# Side-chain choices in a minibinder for a DNA starvation/stationary phase protection protein

The target is a DNA starvation/stationary phase protection protein from Alphaproteobacteria.

Target sequence: MPHNNQDIVVQQLNNILANTYSLYFKTHSYHWNVEGMHFHTLHTMFEQHYTEMWAAIDEIAERIRALGAYAPLNHAKMVKTSQIEQDDTVPNAKDMIANLVTGHQTLINSLNQALTVAQQNHDEVTSDVCLARLQIHEKTLWMLNSLNK

Starting binder sequence: SEDEEEIEKKRKRLIAEAELLEIQARNLKLSSNPGIKRLAEMAERVQAGELSISEFQAAAKELYAKSTRPVRKKRLATMVEVADAIAELERELQ

Predicted starting complex, target first:
Amino acid sequence: MPHNNQDIVVQQLNNILANTYSLYFKTHSYHWNVEGMHFHTLHTMFEQHYTEMWAAIDEIAERIRALGAYAPLNHAKMVKTSQIEQDDTVPNAKDMIANLVTGHQTLINSLNQALTVAQQNHDEVTSDVCLARLQIHEKTLWMLNSLNK
Amino acid sequence: SEDEEEIEKKRKRLIAEAELLEIQARNLKLSSNPGIKRLAEMAERVQAGELSISEFQAAAKELYAKSTRPVRKKRLATMVEVADAIAELERELQ
Repeated sequence: MPHNNQDIVVQQLNNILANTYSLYFKTHSYHWNVEGMHFHTLHTMFEQHYTEMWAAIDEIAERIRALGAYAPLNHAKMVKTSQIEQDDTVPNAKDMIANLVTGHQTLINSLNQALTVAQQNHDEVTSDVCLARLQIHEKTLWMLNSLNK
Repeated sequence: SEDEEEIEKKRKRLIAEAELLEIQARNLKLSSNPGIKRLAEMAERVQAGELSISEFQAAAKELYAKSTRPVRKKRLATMVEVADAIAELERELQ
């Protein structure tokens, strides 16, 4: 059984995994549904973003396993854990970008919380994972915000 | 002219890479590792005009080569890429 301090780090990893998976799906679904004048740019960019997040899901889950816990098995529970809202209708391209900005910011906030917990528990390996994810999501957020200029 | 448009595109690209360096430097400062914190401080000095990009580039590459932790090495590789892009653009704009 994991130690109590490892449990709190695993809880943070489960949270960022759920958010990453939700943001991955949102981005993948926008790749399917985007329309308009900038179709080719957005279609390609969303593919690059969801592909990167797809790989990240595995990296986060493997860190959970390395800490001695099982990774999540129940997709419906992951969706409920996530702080990232899903869509019931297809947004236009401008709203897709705005929703992704919000989603990446939400994930960045949860990564900063996870980083703080990992550092407080002297888990340098988990801290590195959080910092690497932050680096990527901060760049992605910058890219998305540049499209609004 | 076409040359003037290309130069302006490179200037805009350089500004964008400098913005990215600033964002990434803040990420590096969150690390508890002293070498990475020093690299973050160097990036800030580059943005302030107090340090050359070549000096930052060399420091990033040295720390990358010394790092043995895979996830940390990936983060440093990203910083090297940003440094390389800035150095190339500055050379092209001289």

All structures and binding outcomes here are predictions from computed models of the complex, not measurements.

## Helix 1 and its neighbors

Problem: The starting design is the first incumbent, or best design so far. What does Asn27Gln do in binder helix 1?

Solution: It ranks far worse. Asn27 hydrogen-bonds to the backbone of target Leu131 and rests against Gln135, whereas the variant has no reliable placement. The longer side chain may push the amide past its partner.

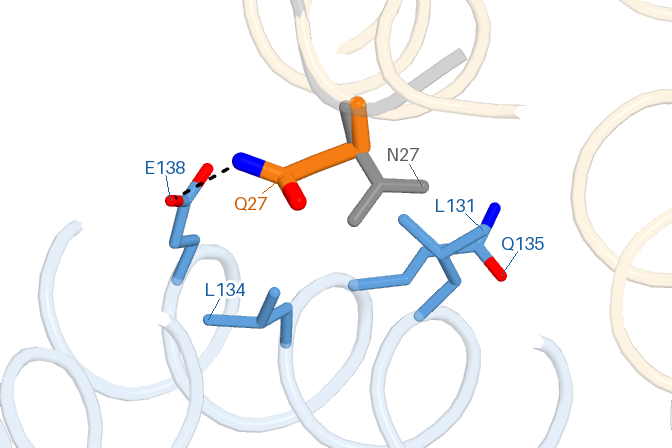
Asn27Gln near target Leu131, Leu134, Gln135 and Glu138, with the old side chain gray, the new one orange and target residues blue. Only one of the repeated predictions is pictured each time, with dashes for its possible hydrogen bonds; the discussion ignores those that don't recur across predictions.

Problem: How does Asn27Glu/Leu30Lys compare?

Solution: The predicted loss is large, again without a dependable pose. Leu30 lies against target Leu115 and Leu131, and charging both positions may disrupt this area, though neither mutation is isolated.

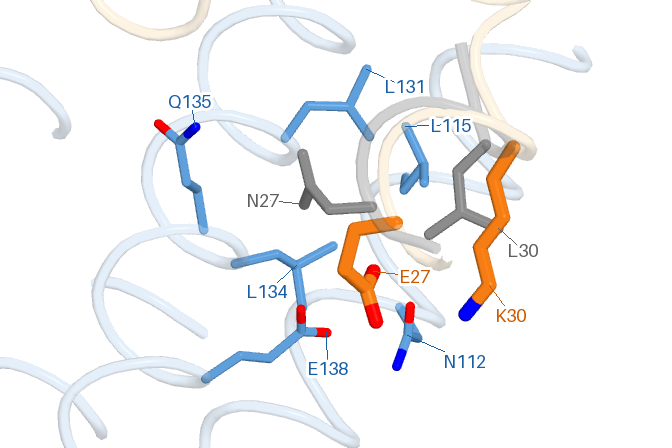
Asn27Glu/Leu30Lys, overlaid on the earlier pose, near target Leu115, Leu131 and Gln135.

Problem: What follows from Ile23Val?

Solution: A weaker binder is expected. Ile23 touches target Glu138 and Trp142, while valine, one carbon smaller, reaches only Glu138. Reduced packing is a plausible cause.

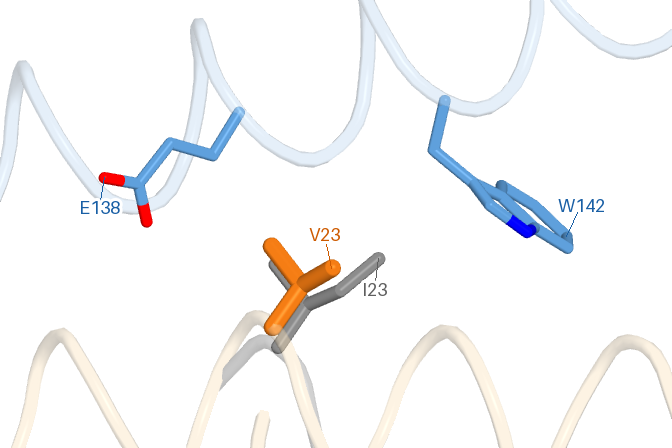
Ile23Val beside target Glu138 and Trp142.

Problem: How does Leu30Arg/Thr78Tyr, spanning helices 1 and 4, fare?

Solution: It ranks better and becomes the incumbent. Arg30 keeps the contact with target Leu115 and the backbone hydrogen bond to Gln119, trading Leu131 packing for a hydrogen bond to Asn112. Tyr78 extends threonine's contact with target Gln135 to Lys139. Either mutation could be responsible.

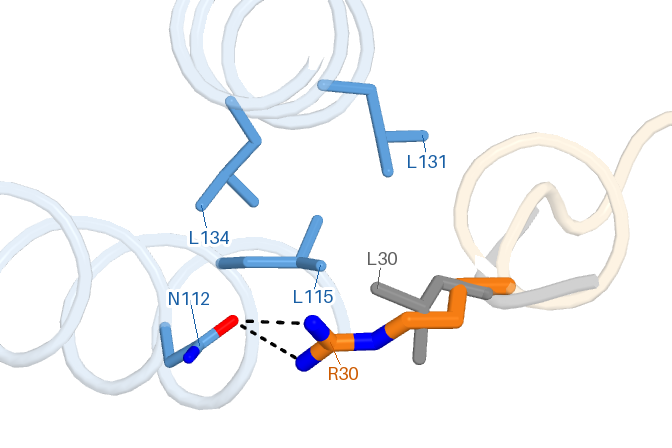
Leu30Arg near target Asn112, Leu115, Leu131 and Leu134.

Problem: Does Ser32Ala, in a binder loop, matter?

Solution: The ranking is essentially unchanged, so serine stays. Both residues only graze target Glu124, leaving the hydroxyl little apparent role here.

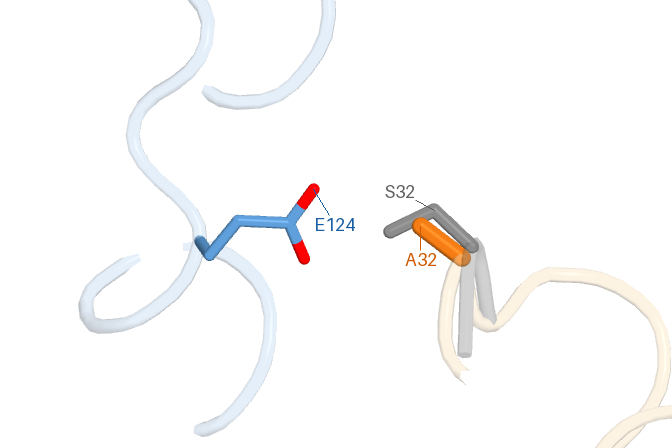
Ser32Ala beside target Glu124.

Problem: What happens with Arg30Phe?

Solution: It ranks far worse, and the model cannot place it convincingly. Phenylalanine cannot replace arginine's hydrogen bond to target Asn112. Since leucine is tolerated without that bond, the rigid ring's shape may be the greater difficulty.

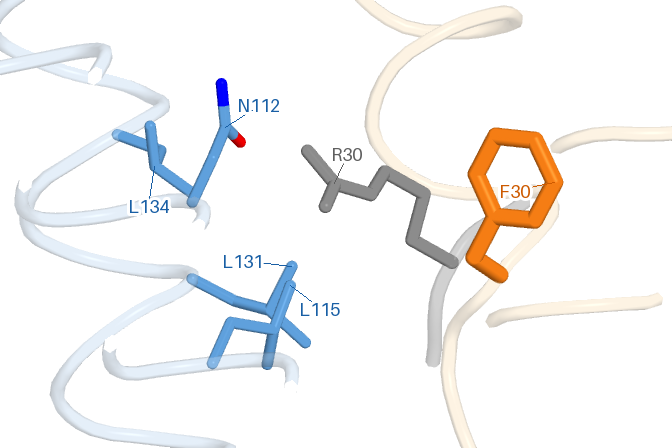
Arg30Phe, overlaid on the earlier pose, near target Asn112, Leu115 and Leu131.

Problem: How does Asn27Leu compare with the incumbent?

Solution: It ranks about level and is not kept. Leucine gives up the hydrogen bond to target Leu131 but nestles against Leu134, Gln135 and Glu138, while binder Arg75 gains a hydrogen bond to Gln135. These changes seem to balance.

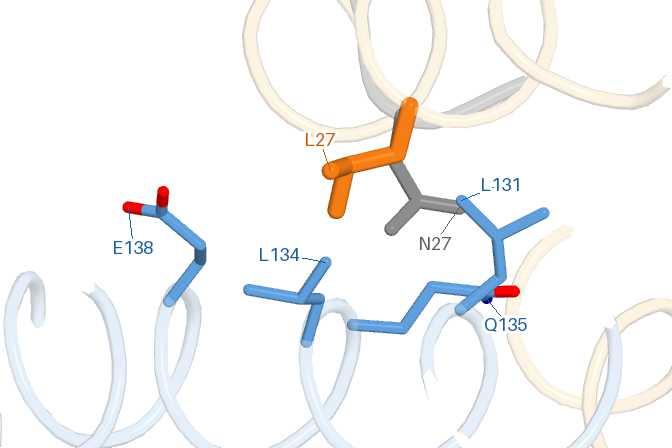
Asn27Leu among target Leu131, Leu134, Gln135 and Glu138.

## The face toward target Gln135 and Trp142

Problem: What does Gln24Asn do in helix 1?

Solution: No clear change is predicted, and glutamine stays. Gln24 packs against target Gln135 and hydrogen-bonds to both its side chain and backbone. The shorter asparagine keeps only the side-chain bond, which apparently suffices.

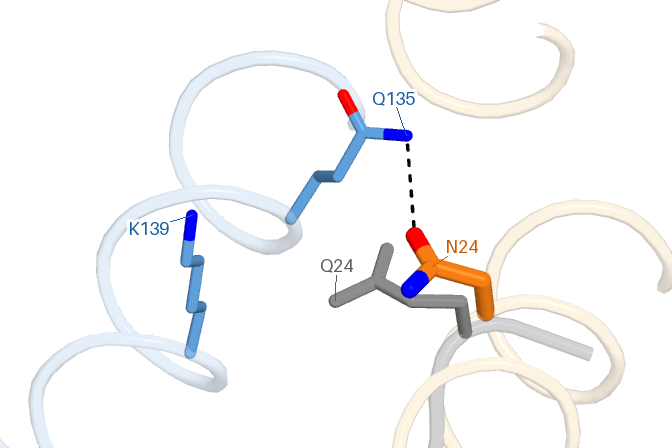
Gln24Asn near target Gln135 and Lys139.

Problem: And Glu19Val, in the same helix?

Solution: It roughly ties with the incumbent, which stands. Nonpolar contact with target Trp142 replaces a hydrogen bond to it, suggesting that either will serve. Elsewhere, binder Arg72 gains packing on target Asp128, and Tyr78 loses touch with Lys139.

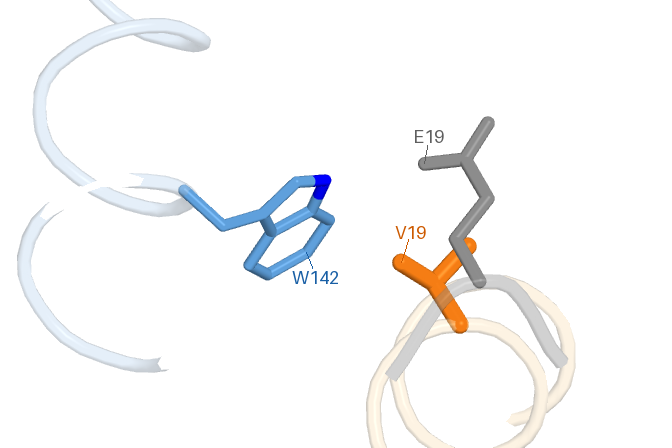
Glu19Val beside target Trp142.

Problem: How does Ala16Gly/Tyr78Leu fare?

Solution: A large predicted gain makes it the incumbent. Ala16 leans on target Trp142, whereas Gly16 hydrogen-bonds to it through the backbone. Leu78 keeps tyrosine's contact with target Gln135 but not Lys139. Binder Lys74 now forms a salt bridge with target Glu52 and touches Ile136, though it nears the like-charged Arg133, and binder Arg30 leaves Leu115. Smaller side chains may let the helices settle differently, but the credit cannot be divided.

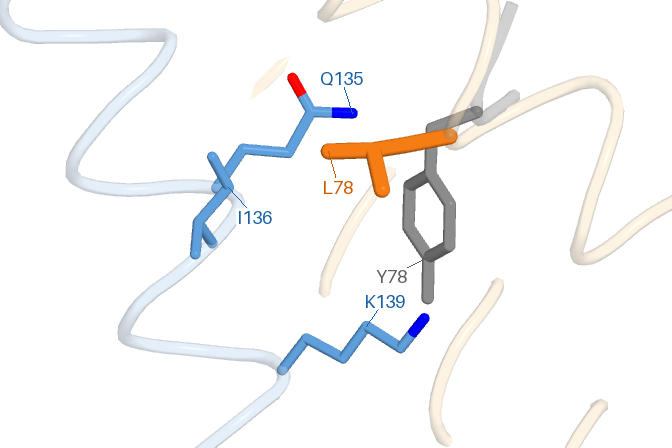
Tyr78Leu near target Gln135, Ile136 and Lys139.

Problem: What does Asn27Leu do in this background?

Solution: This time it is expected to be a stronger binder, and it becomes the incumbent. Leucine again exchanges the bond to target Leu131 for packing on Leu134, Gln135 and Glu138. Binder Ser32 gains a hydrogen bond to target Glu124 and Arg75 a salt bridge to Asp128, while Ile23 loses Trp142. A mutation's value evidently depends on the rest of the binder.

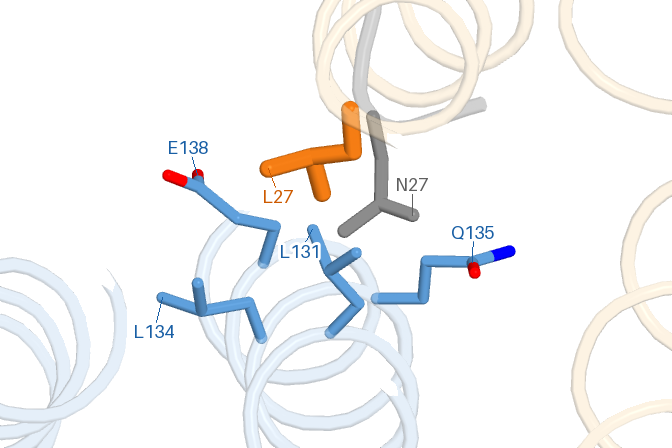
Asn27Leu beside target Leu131, Leu134, Gln135 and Glu138.

Problem: How does Gly16Lys/Gln24Arg rank?

Solution: It ranks far worse. Lys16 replaces glycine's backbone bond with packing on target Trp142 and a hydrogen bond to Ser146. Arg24 abandons target Gln135 and brings positive charge close to Lys139, while binder Leu20 loses Trp142. Repulsion and the lost hydrogen bonds are likely costs, although neither mutation is tested alone.

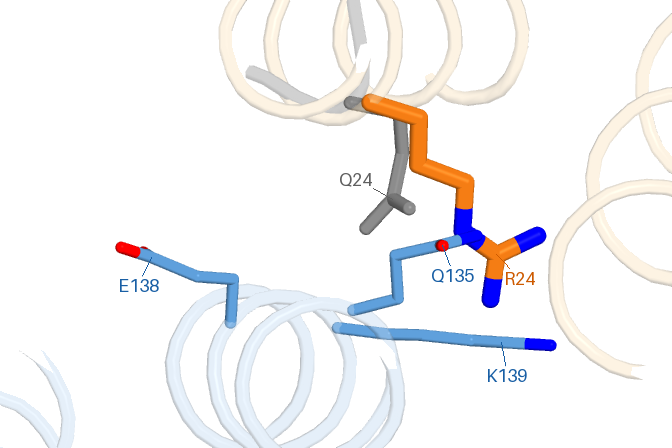
Gln24Arg near target Gln135, Glu138 and Lys139.

Problem: What is the effect of Leu27Arg?

Solution: A much weaker binder is expected. Arg27 packs on target Leu131, Leu134 and Gln135, forms a salt bridge with Glu138 and hydrogen-bonds to Asn112, which binder Arg30 loses. These attractive contacts do not explain the result. Together with the glutamine and glutamate variants, it suggests that long polar side chains fit poorly here.

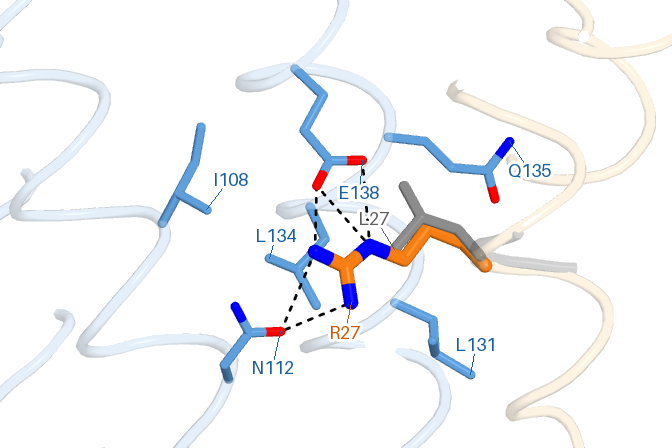
Leu27Arg among target Asn112, Leu131, Leu134, Gln135 and Glu138.

Problem: What comes of Glu17Ala/Leu20Phe in helix 1?

Solution: The predicted loss is large. Glu17 only brushes target Trp142, and alanine makes no lasting contact. Leu20 lies against target Lys139 and Trp142, but phenylalanine keeps only Lys139. A poorly fitting ring is the likelier cause, though the pair leaves this unproven.

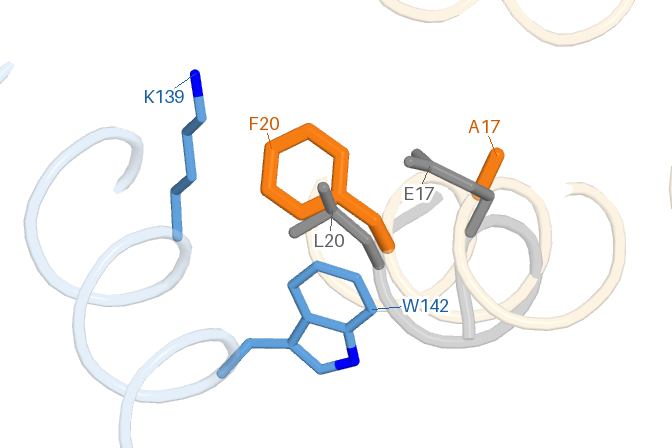
Glu17Ala/Leu20Phe near target Lys139 and Trp142.

Problem: And Leu20Val alone?

Solution: It ranks far worse, although valine touches the same target residues. Binder Gly16 loses its bond to target Trp142, Lys74 its contact with Ile136, and Glu81 its salt bridge with Lys139, while Glu19 and Ile23 pick up Trp142. Leucine's particular shape may set how the binder sits.

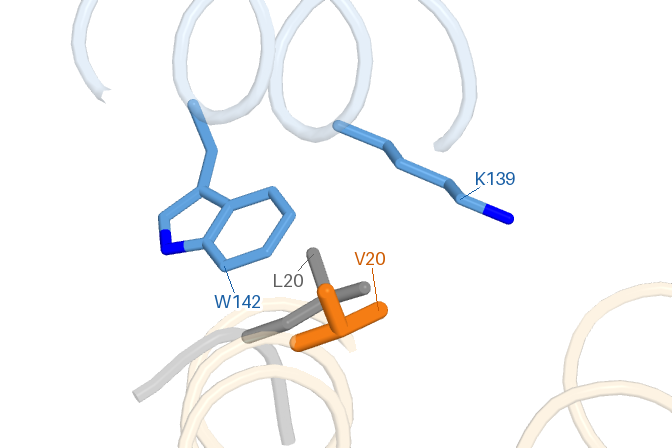
Leu20Val beside target Lys139 and Trp142.

Problem: How does Ile23Leu/Gln24Pro compare?

Solution: A large loss is predicted, with no trustworthy pose. In the incumbent, Ile23 touches target Glu138 and Gln24 bonds to Gln135. Proline lacks glutamine's amide and tends to break helices, but Leu23 may contribute too.

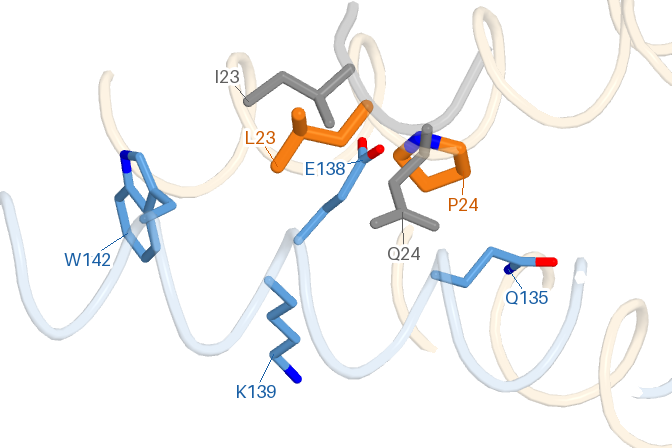
Ile23Leu/Gln24Pro near target Gln135, Glu138, Lys139 and Trp142.

## Around target Asp128 and Gln135

Problem: What does Ile23Leu/Arg72Trp, in helices 1 and 4, do?

Solution: It ranks far worse. Leu23 loses isoleucine's contact with target Glu138. Trp72 packs against and hydrogen-bonds to target Asp128 but cannot reproduce arginine's salt bridge, and binder Lys74 leaves Ile136. Either mutation could account for the drop.

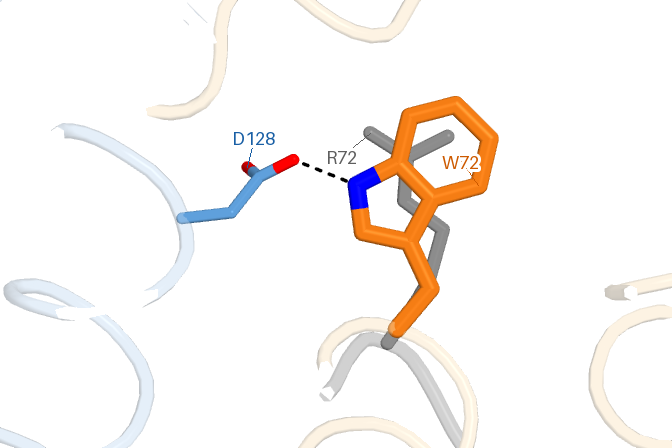
Arg72Trp beside target Asp128.

Problem: How does Leu28Ser in helix 1 fare?

Solution: A weaker binder is expected. Leu28 only skims target Gln135, and serine has no stable target contact. Binder Arg26 and Arg69 gain salt bridges to target Glu138 and Glu124, but Gly16 and Leu20 lose Trp142, and Gln24 loses its bond to the Gln135 backbone. Leucine may help hold helix 1 in position.

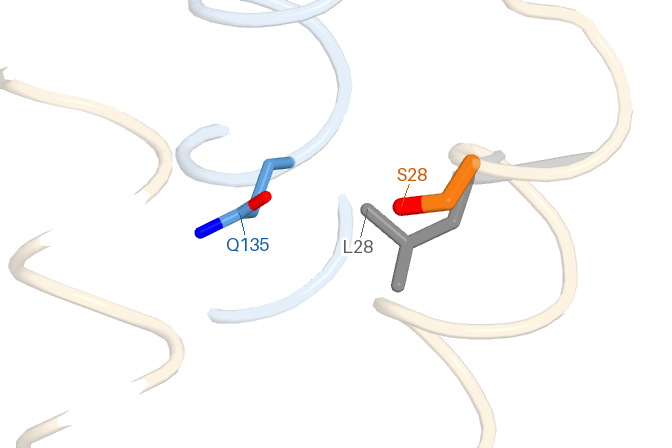
Leu28Ser beside target Gln135.

## What the target wants from a binder

The overall best design is the starting binder with Ala16Gly/Asn27Leu/Leu30Arg/Thr78Leu. It ranks far better than the start, and its predicted interface is confident.

Final binder sequence: SEDEEEIEKKRKRLIGEAELLEIQARLLKRSSNPGIKRLAEMAERVQAGELSISEFQAAAKELYAKSTRPVRKKRLALMVEVADAIAELERELQ

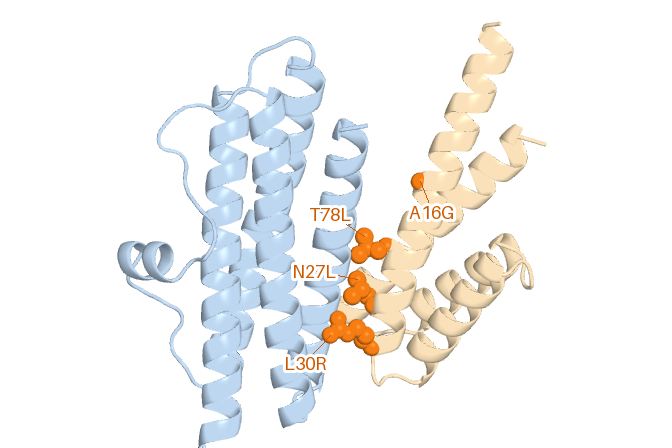
The final complex, with the target pale blue, the binder pale orange and side chains that differ from the start as orange spheres.

Along binder helix 1, the predictions favor closely fitted aliphatic side chains: Leu20 against target Lys139 and Trp142, Ile23 against Glu138, and Leu27 against Leu134, Gln135 and Glu138. Binder position 24 suits a neutral amide that bonds to target Gln135. Gly16 bonds to target Trp142 and Arg30 to Asn112 and Gln119, though each arrives alongside a mutation at position 78. Binder positions 19 and 32 tolerate the substitutions tried.

In and just before helix 4, the favored design pairs opposite charges. Binder Arg69, Arg72 and Arg75 meet target Asp128, Lys74 now meets Glu59, and Glu81 meets Lys139. Binder Val71 rests on target Asp128 and Val129, while Arg75 and Leu78 lie against Gln135. Most of these residues are not tested individually.

The predictions disfavor long polar side chains at binder position 27, phenylalanine at 30, valine at 20 or 23, and serine at 28. Paired mutations also cast doubt on lysine at 16 or 30, phenylalanine at 20, leucine at 23, arginine or proline at 24, and tryptophan at 72. Overall, they favor a good fit along the target helix from Leu131 to Trp142 over simply adding contacts.